Variants of a nanobody against a ketosteroid isomerase-related protein

The surface covered by this nanobody mixes greasy and polar ground. Helices supply most of it, with strands and loops around them, and alanine, isoleucine, phenylalanine and tryptophan side chains lie close to charged and hydrogen-bonding ones. The target is a ketosteroid isomerase-related protein from Actinomycetes, and the sequence shown may be one domain of it. Structures and outcomes alike are computed, not measured: each variant is judged on a model of its complex, and whether any of them really binds is unknown.

Target sequence: MTTESSKTLALDFLQHHLASDQWILDNVHDDFEMSYEHDPGTFPRAGMPPLSKANLRSFGETARAIWGTGEGAVRQTPYGLVIAEGDHVAVQVFVTGTTPGGKQLNNRTAFFFEIKDGQVHRVRLHEDTAYIMKNWGDEVEDLDDNRVE

Starting nanobody sequence: DVQLVESGGGLVQPGGSLRLSCAASGRTSDIFVTGWFRQAPGKAREFVVAILNGVTITDAVSLEGRFTISRDNAKNTVYLQINSLRPEDTAVYYCASPVKKLPFFVNFPESMDYWGQGTLVTVSS

The two are predicted to dock like this:
């Protein structure tokens, strides 16, 4: 796998994995793991088990359930450097979305990829934890209560 | 607090069907996602399916088409329809929900705060 091919696959992951289960089936390694690279004592998502390939699909379904698939859907946009060495890629990613209730997600992140056998094998995610904990700690209250009695 | 009570389990023959129910009571306004998990003898508890805002959440392709989840908001009850039952579906089935906050990891037992006592499904060979 060339460095440029690894970059392309990592960027394709950002564009497709929340939108397409078929893309995941075709391009994500069966031994896939995705994890949050933070202290679980201060950032509870980091205490969860790593996402497997199957979990990645359910994560995408959840994101679509929260943000929908229209104009407010979650988008993962490279905004800074895309750096690669061999089968490793690091990219700064702007994660945005608007819930049906109008709440905006504006999360600046860094994604670290490992590529294996032409497929995405590992993803390590760093989030703006202060932003997430401050603004999304009570996201249930912002999901549009018209769908819950 | 929230209480979850499963019902509808029993003994069925292969190819049969069951409808499981998960009735919620107490502070049910705090429930936005309800999931079904199952645990076969000697196995780890595994995710089956969840429902969030009318959307079905699943991470198991082999279960697609046989398991259908739905919610009756007026009764605060979630149903799991299981069709074409197989001996490997034998397990205790649990419903579960997180407290207030919507976890991004609905398919992990660690995300759940309320659990029912379980209902046994036995598929005789």
């Amino acid at each position: 796998m060339t460095t440029e091919s690894s970059k392309t696959l990592a960027l394709d992951f950002l564009q497709h994995h929340l939108a397409s289960d078929q893309w995941i089936l075709d391009n994500v390694h069966d031994d896939f793991e995705m994890s949050y690279e933070h202290d679980p004592g201060t950032f509870p998502r980091a205490g969860m088990p790593p996402l497997s390939k199957a979990n990645l699909r359910s994560f995408g379904e959840t994101a679509r359930a929260i943000w929908g698939t229209g104009e407010g859907a979650v988008r993962q946009t490279p905004y800074g450097l895309v750096i690669a060495e061999g089968d490793h890629v690091a990219v700064q990613v702007f994660v945005t979305g608007t819930t049906p209730g109008g709440k905006q997600l504006n999360n600046r992140t860094a994604f670290f990829f490992e590529i294996k056998d032409g497929q995405v094998h590992r993803v390590r995610l760093h989030e703006d934890t202060a932003y997430i904990m401050k603004n999304w700690g009570d996201e249930v209250e912002d999901l549009d209560d018209n769908r819950v009695e | 607090d929230v209480q979850l009570v499963e019902s509808g389990g029993g003994l069925v023959q292969p190819g049969g069907s069951l409808r499981l129910s998960c009735a919620a009571s107490g502070r049910t306004s705090d429930i936005f996602v309800t999931g079904w998990f199952r645990q076969a003898p000697g196995k780890a508890r595994e995710f089956v399916v969840a429902i969030l805002n009318g959307v079905t959440i699943t991470d198991a392709v082999s279960l697609e088409g046989r398991f259908t989840i739905s919610r009756d908001n007026a009764k605060n009850t979630v149903y799991l329809q299981i069709n074409s039952l197989r001996p490997e579906d034998t397990a205790v089935y649990y419903c579960a929900s997180p407290v207030k906050k919507l976890p991004f990891f609905v398919n992990f037992p660690e995300s759940m705060d309320y659990w029912g006592q379980g209902t046994l499904v036995t598929v005789s060979s």

Residues are numbered sequentially along each chain as shown, so the nanobody numbers do not follow an antibody numbering scheme.

In the starting model, the third binding loop (CDR3) does much of the work. Binder Phe104 packs on target Phe59, Ile66 and Trp67, while binder Phe105 and Phe108 cover a neighboring area that includes target Met48 and Leu51. The second loop (CDR2) places binder Leu52 and Val55 on target Ala65, and binder Ile57 on target Ser58 and Glu61. Binder Asp59 hydrogen-bonds to target Asn55. From the first loop (CDR1), binder Phe32 packs on target Val140.

Each variant below is compared with the template, meaning the best design so far. A mutation is carried forward only when its variant replaces the template.

1. The first variant changes lysine 101 to leucine in CDR3. The mutation is predicted to be tolerated, with no real gain or loss, and the template stays as it is. Lys101 has only slight contact with target Asp138 and Val140, whereas Leu101 packs on target Leu143. Elsewhere, binder Lys100 gains packing on target Gly137, but binder Asn53, Phe104 and Asn107 each lose a contact. The new greasy contact may simply be offset by those losses.

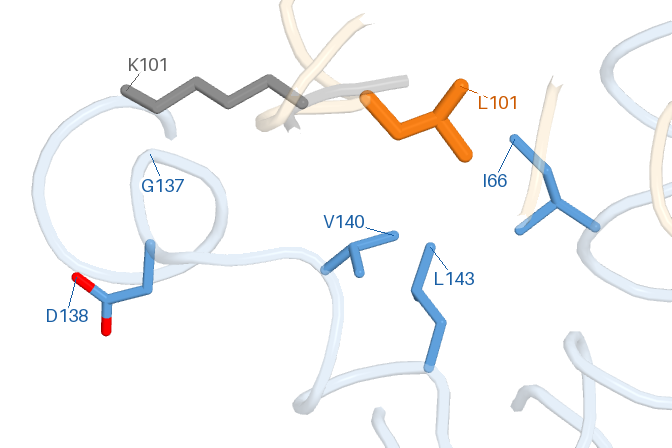
Lysine 101 to leucine, with the old side chain gray, the new one orange and target residues, including Val140 and Leu143, blue. Here and below, any dashes link polar atoms that lie close in one sampled model; the text follows the consensus of the predictions, so the two can differ.

2. This variant combines phenylalanine 32 to arginine in CDR1, isoleucine 57 to leucine in CDR2 and serine 111 to alanine in CDR3. It underperforms the template by a wide margin in silico and is set aside. In the template, Phe32 packs on target Val140, Ile57 packs on target Ser58 and Glu61, and Ser111 makes only slight contact with target Met48. The variant's binding arrangement is not predicted reliably, so its new contacts cannot be read. Replacing an aromatic side chain with a charged one beside a valine may contribute, but the three mutations are not separated.

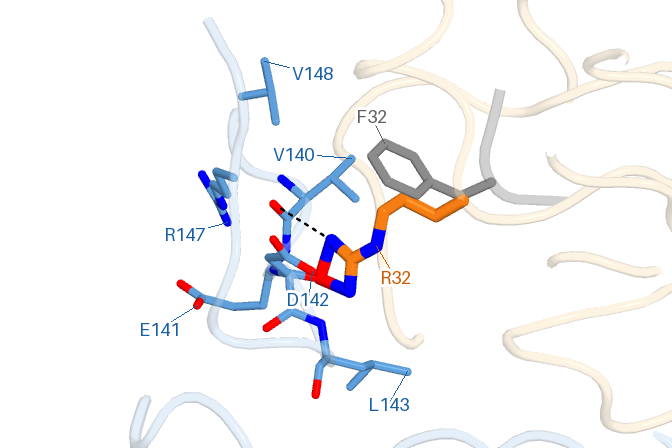
Phenylalanine 32 to arginine, shown with target residues including Val140, Leu143 and Arg147.

3. Here leucine 52 in CDR2 becomes arginine. Predicted affinity decreases sharply, and the template is kept. Leu52 packs on target Ala65, a small nonpolar residue. With arginine there, the model no longer settles on a trustworthy placement. As a single mutation, this one can be blamed directly. A likely reason is that a long, charged side chain is a poor replacement for a greasy one at this spot.

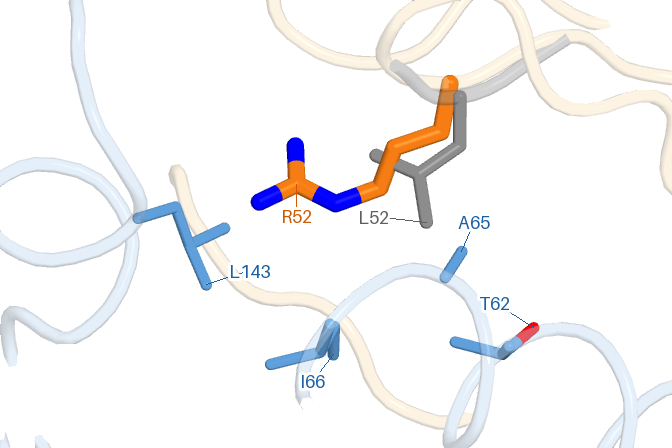
Leucine 52 to arginine, laid onto the earlier design's pose, with target residues including Ala65 and Ile66.

4. Threonine 34 in CDR1 becomes methionine. The variant outperforms the template in silico and becomes the new template. Neither side chain has a steady contact with the target, so any benefit is presumably indirect. The side chain of binder Asn53 now hydrogen-bonds to the backbone of target Ala65, though it gives up its packing on target Arg147, and binder Asn107 loses its packing on target Asn55. These small exchanges do not fully explain the gain.

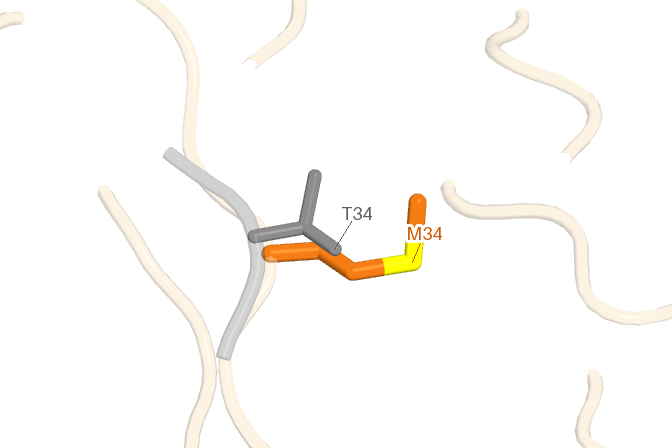
Threonine 34 to methionine, a position with no target residue close enough to be drawn.

5. Two neighboring CDR3 positions change together: lysine 100 to arginine and leucine 102 to tyrosine. The modelled interface deteriorates badly, and neither mutation is kept. Both original side chains have only slight target contact. In the variant, Arg100 packs on target Pro44 and Tyr102 on target Trp136, while binder Glu110 gains packing on target Pro49. Binder Leu63 loses its contact with target Arg57. The listed contacts look richer, so they do not explain so large a drop, and the two mutations cannot be told apart.

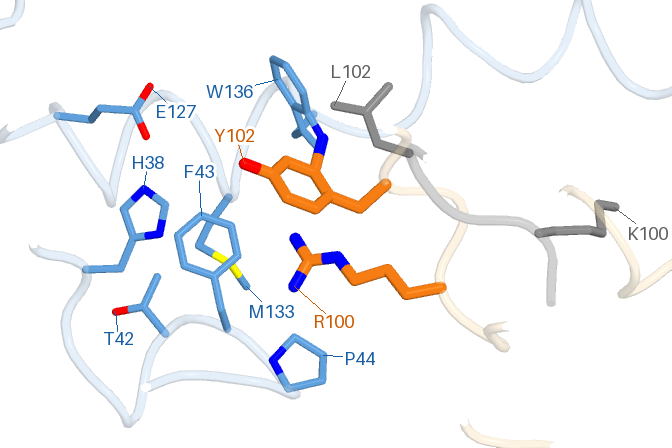
Leucine 102 to tyrosine and lysine 100 to arginine, with target residues including Pro44 and Trp136.

6. Phenylalanine 104 in CDR3 becomes leucine. The variant underperforms in silico, and the template is unchanged. Phe104 packs on target Phe59, Thr62, Ala63 and Trp67; of these, Leu104 keeps only Phe59. Binder Asn107 gains packing on target Ser58, evidently without making up the difference. The smaller, non-aromatic side chain probably fills this greasy site less well.

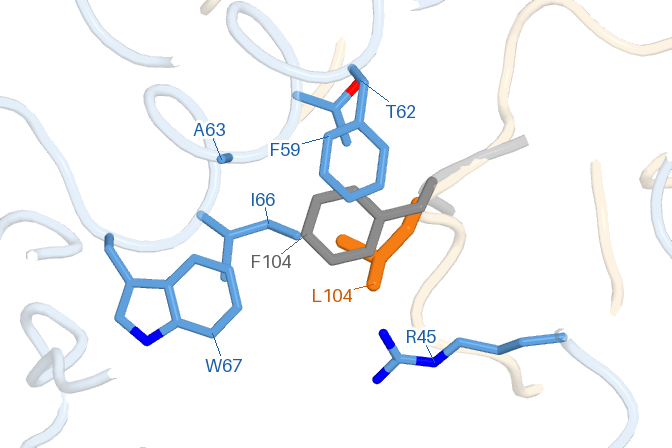
Phenylalanine 104 to leucine, with target residues including Phe59, Ala63 and Trp67.

7. Lysine 100 to arginine returns, this time with phenylalanine 105 to methionine. Predicted affinity decreases, and both mutations are dropped. Arg100 now packs on target Val140. Met105 keeps the packing on target Met48 and Leu51 but loses Tyr36 and Arg45. The whole pose shifts, and binder Phe32 and Phe104 lose contacts as well. Losing an aromatic ring at 105 may matter, but the arginine could equally share the blame.

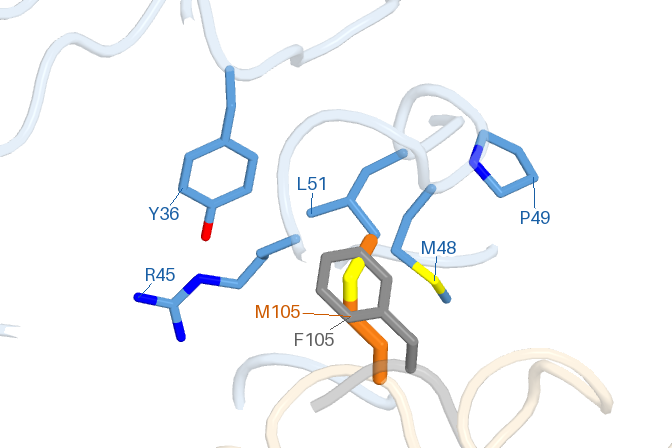
Phenylalanine 105 to methionine, with target residues including Tyr36, Arg45, Met48 and Leu51.

8. Asparagine 107 in CDR3 becomes tryptophan. The mutation is predicted to be advantageous, and this variant is the new template. Asn107 has only slight contact with target Asn55 and Ser58, whereas Trp107 hydrogen-bonds to target Thr62. The pose shifts too: the backbone of binder Pro103 hydrogen-bonds to target Trp67, and Pro103 packs on target Leu105 and Trp136 instead of Ile66. Binder Leu63 and Phe104 each lose a contact. The gain plausibly comes from tryptophan's larger side chain, which can still form a hydrogen bond, together with the rearrangement around it.

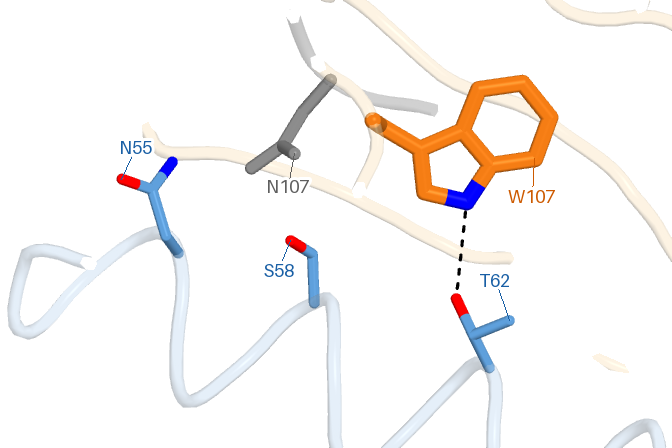
Asparagine 107 to tryptophan, with target residues Asn55, Ser58 and Thr62.

9. Threonine 56 in CDR2 becomes tyrosine, and the newly installed tryptophan 107 becomes histidine. The combination is predicted to be highly damaging, so Thr56 and Trp107 remain. Thr56 makes slight contact with target Glu61, and Trp107 hydrogen-bonds to target Thr62. No dependable placement emerges for the variant, which leaves its contacts unreadable. Histidine is smaller than tryptophan and may cover less surface, but the tyrosine may be just as responsible.

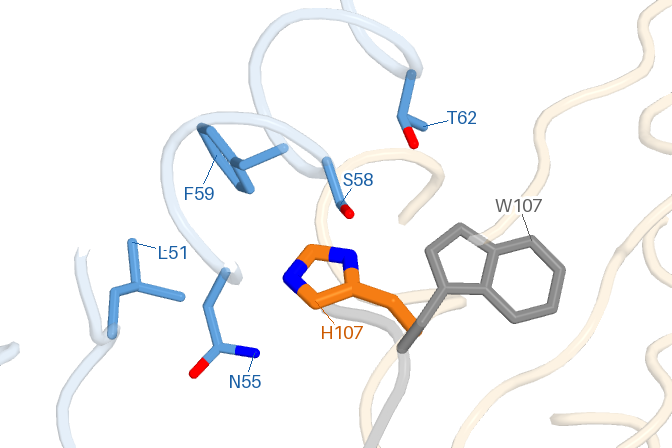
Tryptophan 107 to histidine, with target residues including Ser58, Phe59 and Thr62.

10. Isoleucine 57 in CDR2 becomes threonine. In silico, the variant falls far below the template, which is retained. Ile57 packs on target Ser58, Glu61 and Thr62. After the mutation, the model loses confidence in how the two proteins fit together. Because nothing else changes, the loss belongs to this position. Threonine is smaller and more polar, and it probably cannot replace the packing that isoleucine provides.

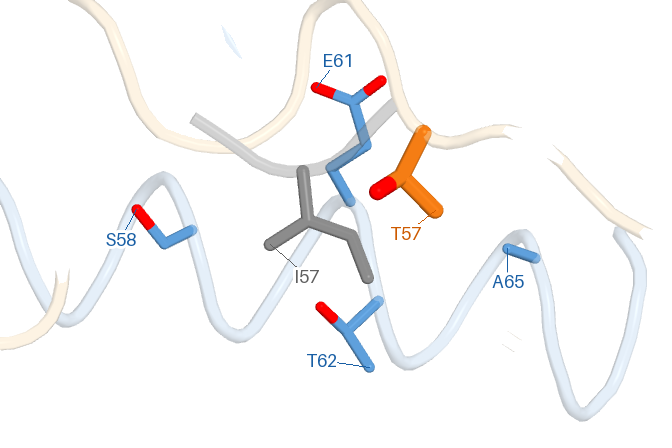
Isoleucine 57 to threonine, with target residues Ser58, Glu61, Thr62 and Ala65.

11. Threonine 56 is changed again, now to lysine and on its own. The modelled interface deteriorates, and threonine stays. Contact with target Glu61 is slight before and after. A positive charge near a glutamate might be expected to help, yet no firm contact forms, and the contacts offer no clear reason for the decline.

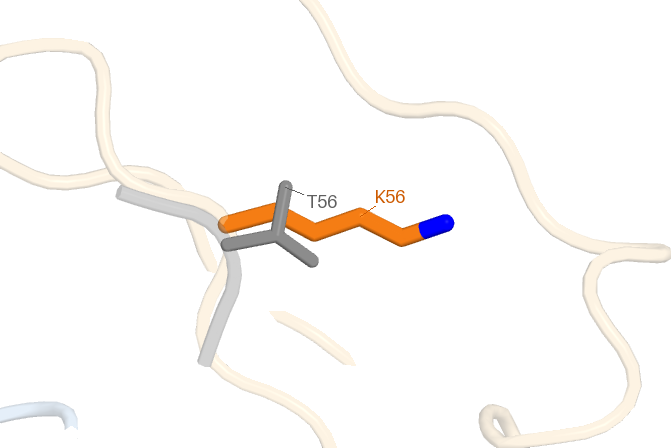
Threonine 56 to lysine, with no target residue close enough to be drawn.

12. Three mutations arrive together: asparagine 53 to arginine in CDR2, and lysine 101 to leucine and phenylalanine 105 to methionine in CDR3. The modelled interface improves, and all three enter the template. The Arg53 side chain keeps the hydrogen bond to the backbone of target Ala65 and adds packing on target Pro100. Leu101 packs on target Ile66 and Leu143, where Lys101 made only slight contact. Met105 keeps target Thr62 but loses Ile66, and binder Phe104 loses Trp67. The longer arginine and the greasier leucine may both help, though the gain cannot be assigned to either.

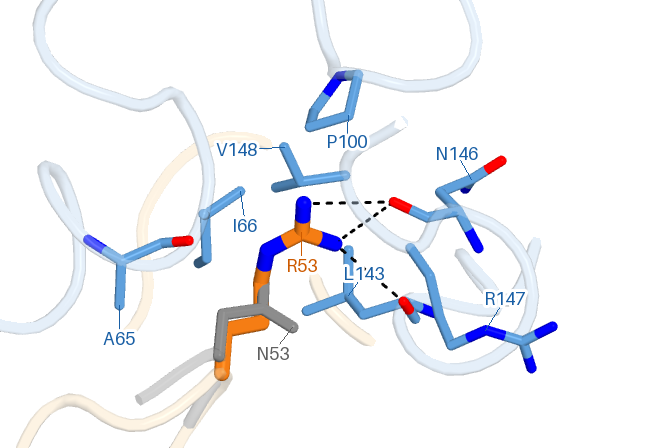
Asparagine 53 to arginine, with target residues including Ala65, Pro100 and Asn146.

13. Phenylalanine 104 is tested again, this time as valine. Predicted affinity decreases, and phenylalanine is retained. Phe104 now packs on target Phe59, Ala63, Val74, Val95 and Leu105; Val104 has only slight contact with target Tyr36 and Arg45. The backbone hydrogen bond from binder Pro103 to target Trp67 also disappears, although binder Lys100 gains packing on target Gly137. As with leucine, the likely problem is too little side chain for a large greasy site.

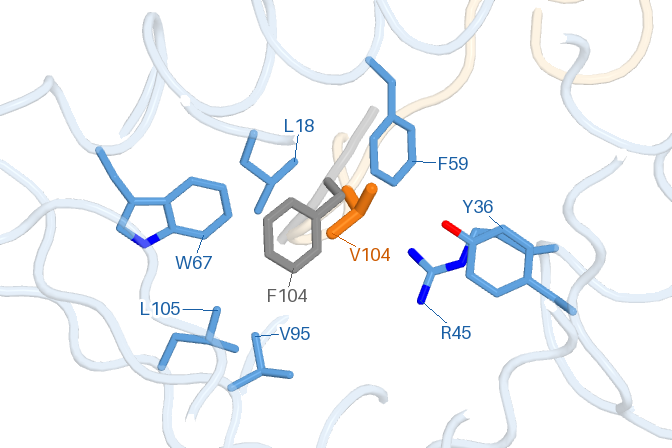
Phenylalanine 104 to valine, with target residues including Phe59, Val95 and Leu105.

14. This variant joins leucine 52 to glutamate and aspartate 59 to proline in CDR2 with methionine 105 to leucine in CDR3. It is predicted to be severely damaging, and none of the three is kept. Leu52 packs on target Ala65 and Ile66, Asp59 packs on target Ala54 and hydrogen-bonds to Asn55 and Ser58, and Met105 packs on Thr62. No reliable pose replaces these contacts. A charge at 52 and the loss of aspartate's hydrogen bonds are both plausible causes, but they are not separated.

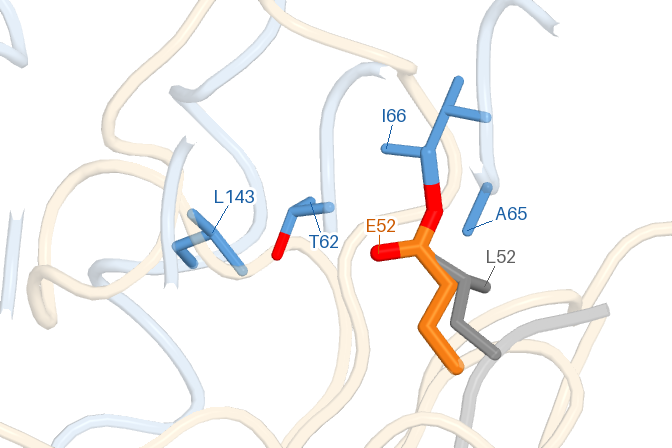
Leucine 52 to glutamate, with target residues Thr62, Ala65, Ile66 and Leu143.

15. Threonine 58 in CDR2 becomes lysine, and proline 103 in CDR3 becomes tryptophan. The pair underperforms in silico, and the template stands. Lys58 loses the backbone hydrogen bond that Thr58 makes to target Glu61. Trp103 reaches many more target residues, among them Ile66, Thr99 and Glu139, and keeps the backbone hydrogen bond to Trp67. Binder Phe104, however, loses target Ala63 and Val95. More contact at one position evidently does not ensure a better interface, and the two mutations remain entangled.

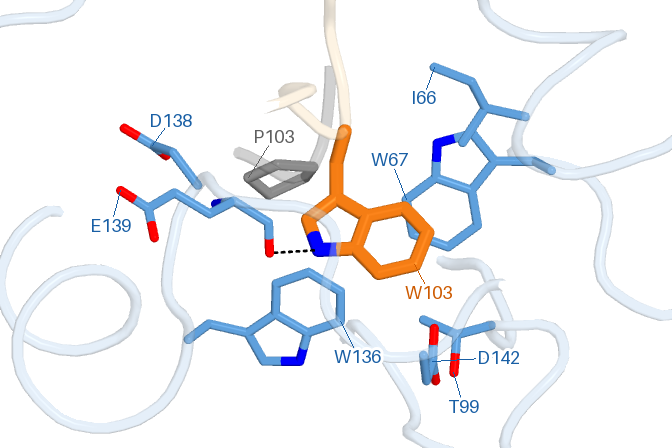
Proline 103 to tryptophan, with target residues including Ile66, Trp67, Trp136 and Glu139.

16. Valine 99 becomes threonine and methionine 105 returns to phenylalanine, both in CDR3. The variant outperforms the template in silico and takes its place. Residue 99 has slight contact with target Val140 before and after, and residue 105 packs on target Thr62 in both forms. The local contacts therefore do not explain the improvement, and credit cannot be divided between the two mutations.

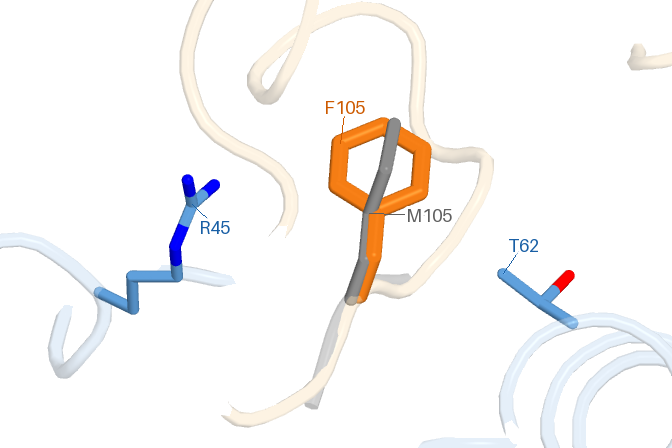
Methionine 105 to phenylalanine, with target residues Arg45 and Thr62.

This last variant is the best overall, and its predicted improvement over the starting design is large. It carries methionine 34, arginine 53, threonine 99, leucine 101 and tryptophan 107, with phenylalanine restored at 105. Its interface is modelled with confidence. In this model, the Arg53 side chain hydrogen-bonds to the backbone of target Ile66 and to target Asn146.

Final nanobody sequence: DVQLVESGGGLVQPGGSLRLSCAASGRTSDIFVMGWFRQAPGKAREFVVAILRGVTITDAVSLEGRFTISRDNAKNTVYLQINSLRPEDTAVYYCASPTKLLPFFVWFPESMDYWGQGTLVTVSS

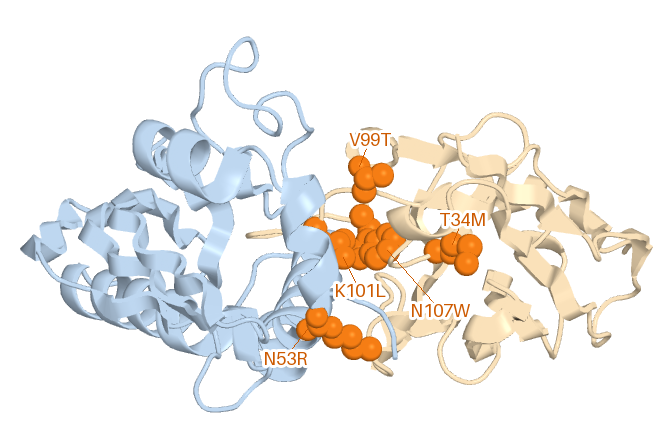
The whole final complex, with the target pale blue, the binder pale orange and the side chains that differ from the start as orange spheres.

What this target wants from a binder

The predictions favor a large aromatic side chain at binder position 104, set among target Phe59, Ala63, Val74, Val95 and Leu105. Leucine and valine each do worse there on their own. They also favor greasy side chains at 52 and 57 in CDR2. Arginine at 52 and threonine at 57 are each strongly unfavorable alone, and glutamate at 52 appears in another failed combination.

At 107, tryptophan is favored over asparagine, with a hydrogen bond to target Thr62; histidine fails only alongside another mutation. Methionine at 34 is favored without touching the target, a reminder that useful positions can lie outside the direct contacts.

Other lessons are less certain. Arginine at 53 suits the mix of backbone, proline and asparagine it meets, but it was tested only in company. Leucine at 101 is neutral alone and part of a later gain. Position 105 is unresolved: methionine appears in one losing and one winning combination, and phenylalanine returns in another winning one.

Threonine at 56 is best left alone, since lysine is unfavorable by itself. Caution also applies to arginine at 100, lysine at 58, tryptophan at 103 and proline at 59, all seen only in losing combinations. Above all, the predictions favor keeping the greasy core filled and judging an added contact by what the rest of the interface gives up for it.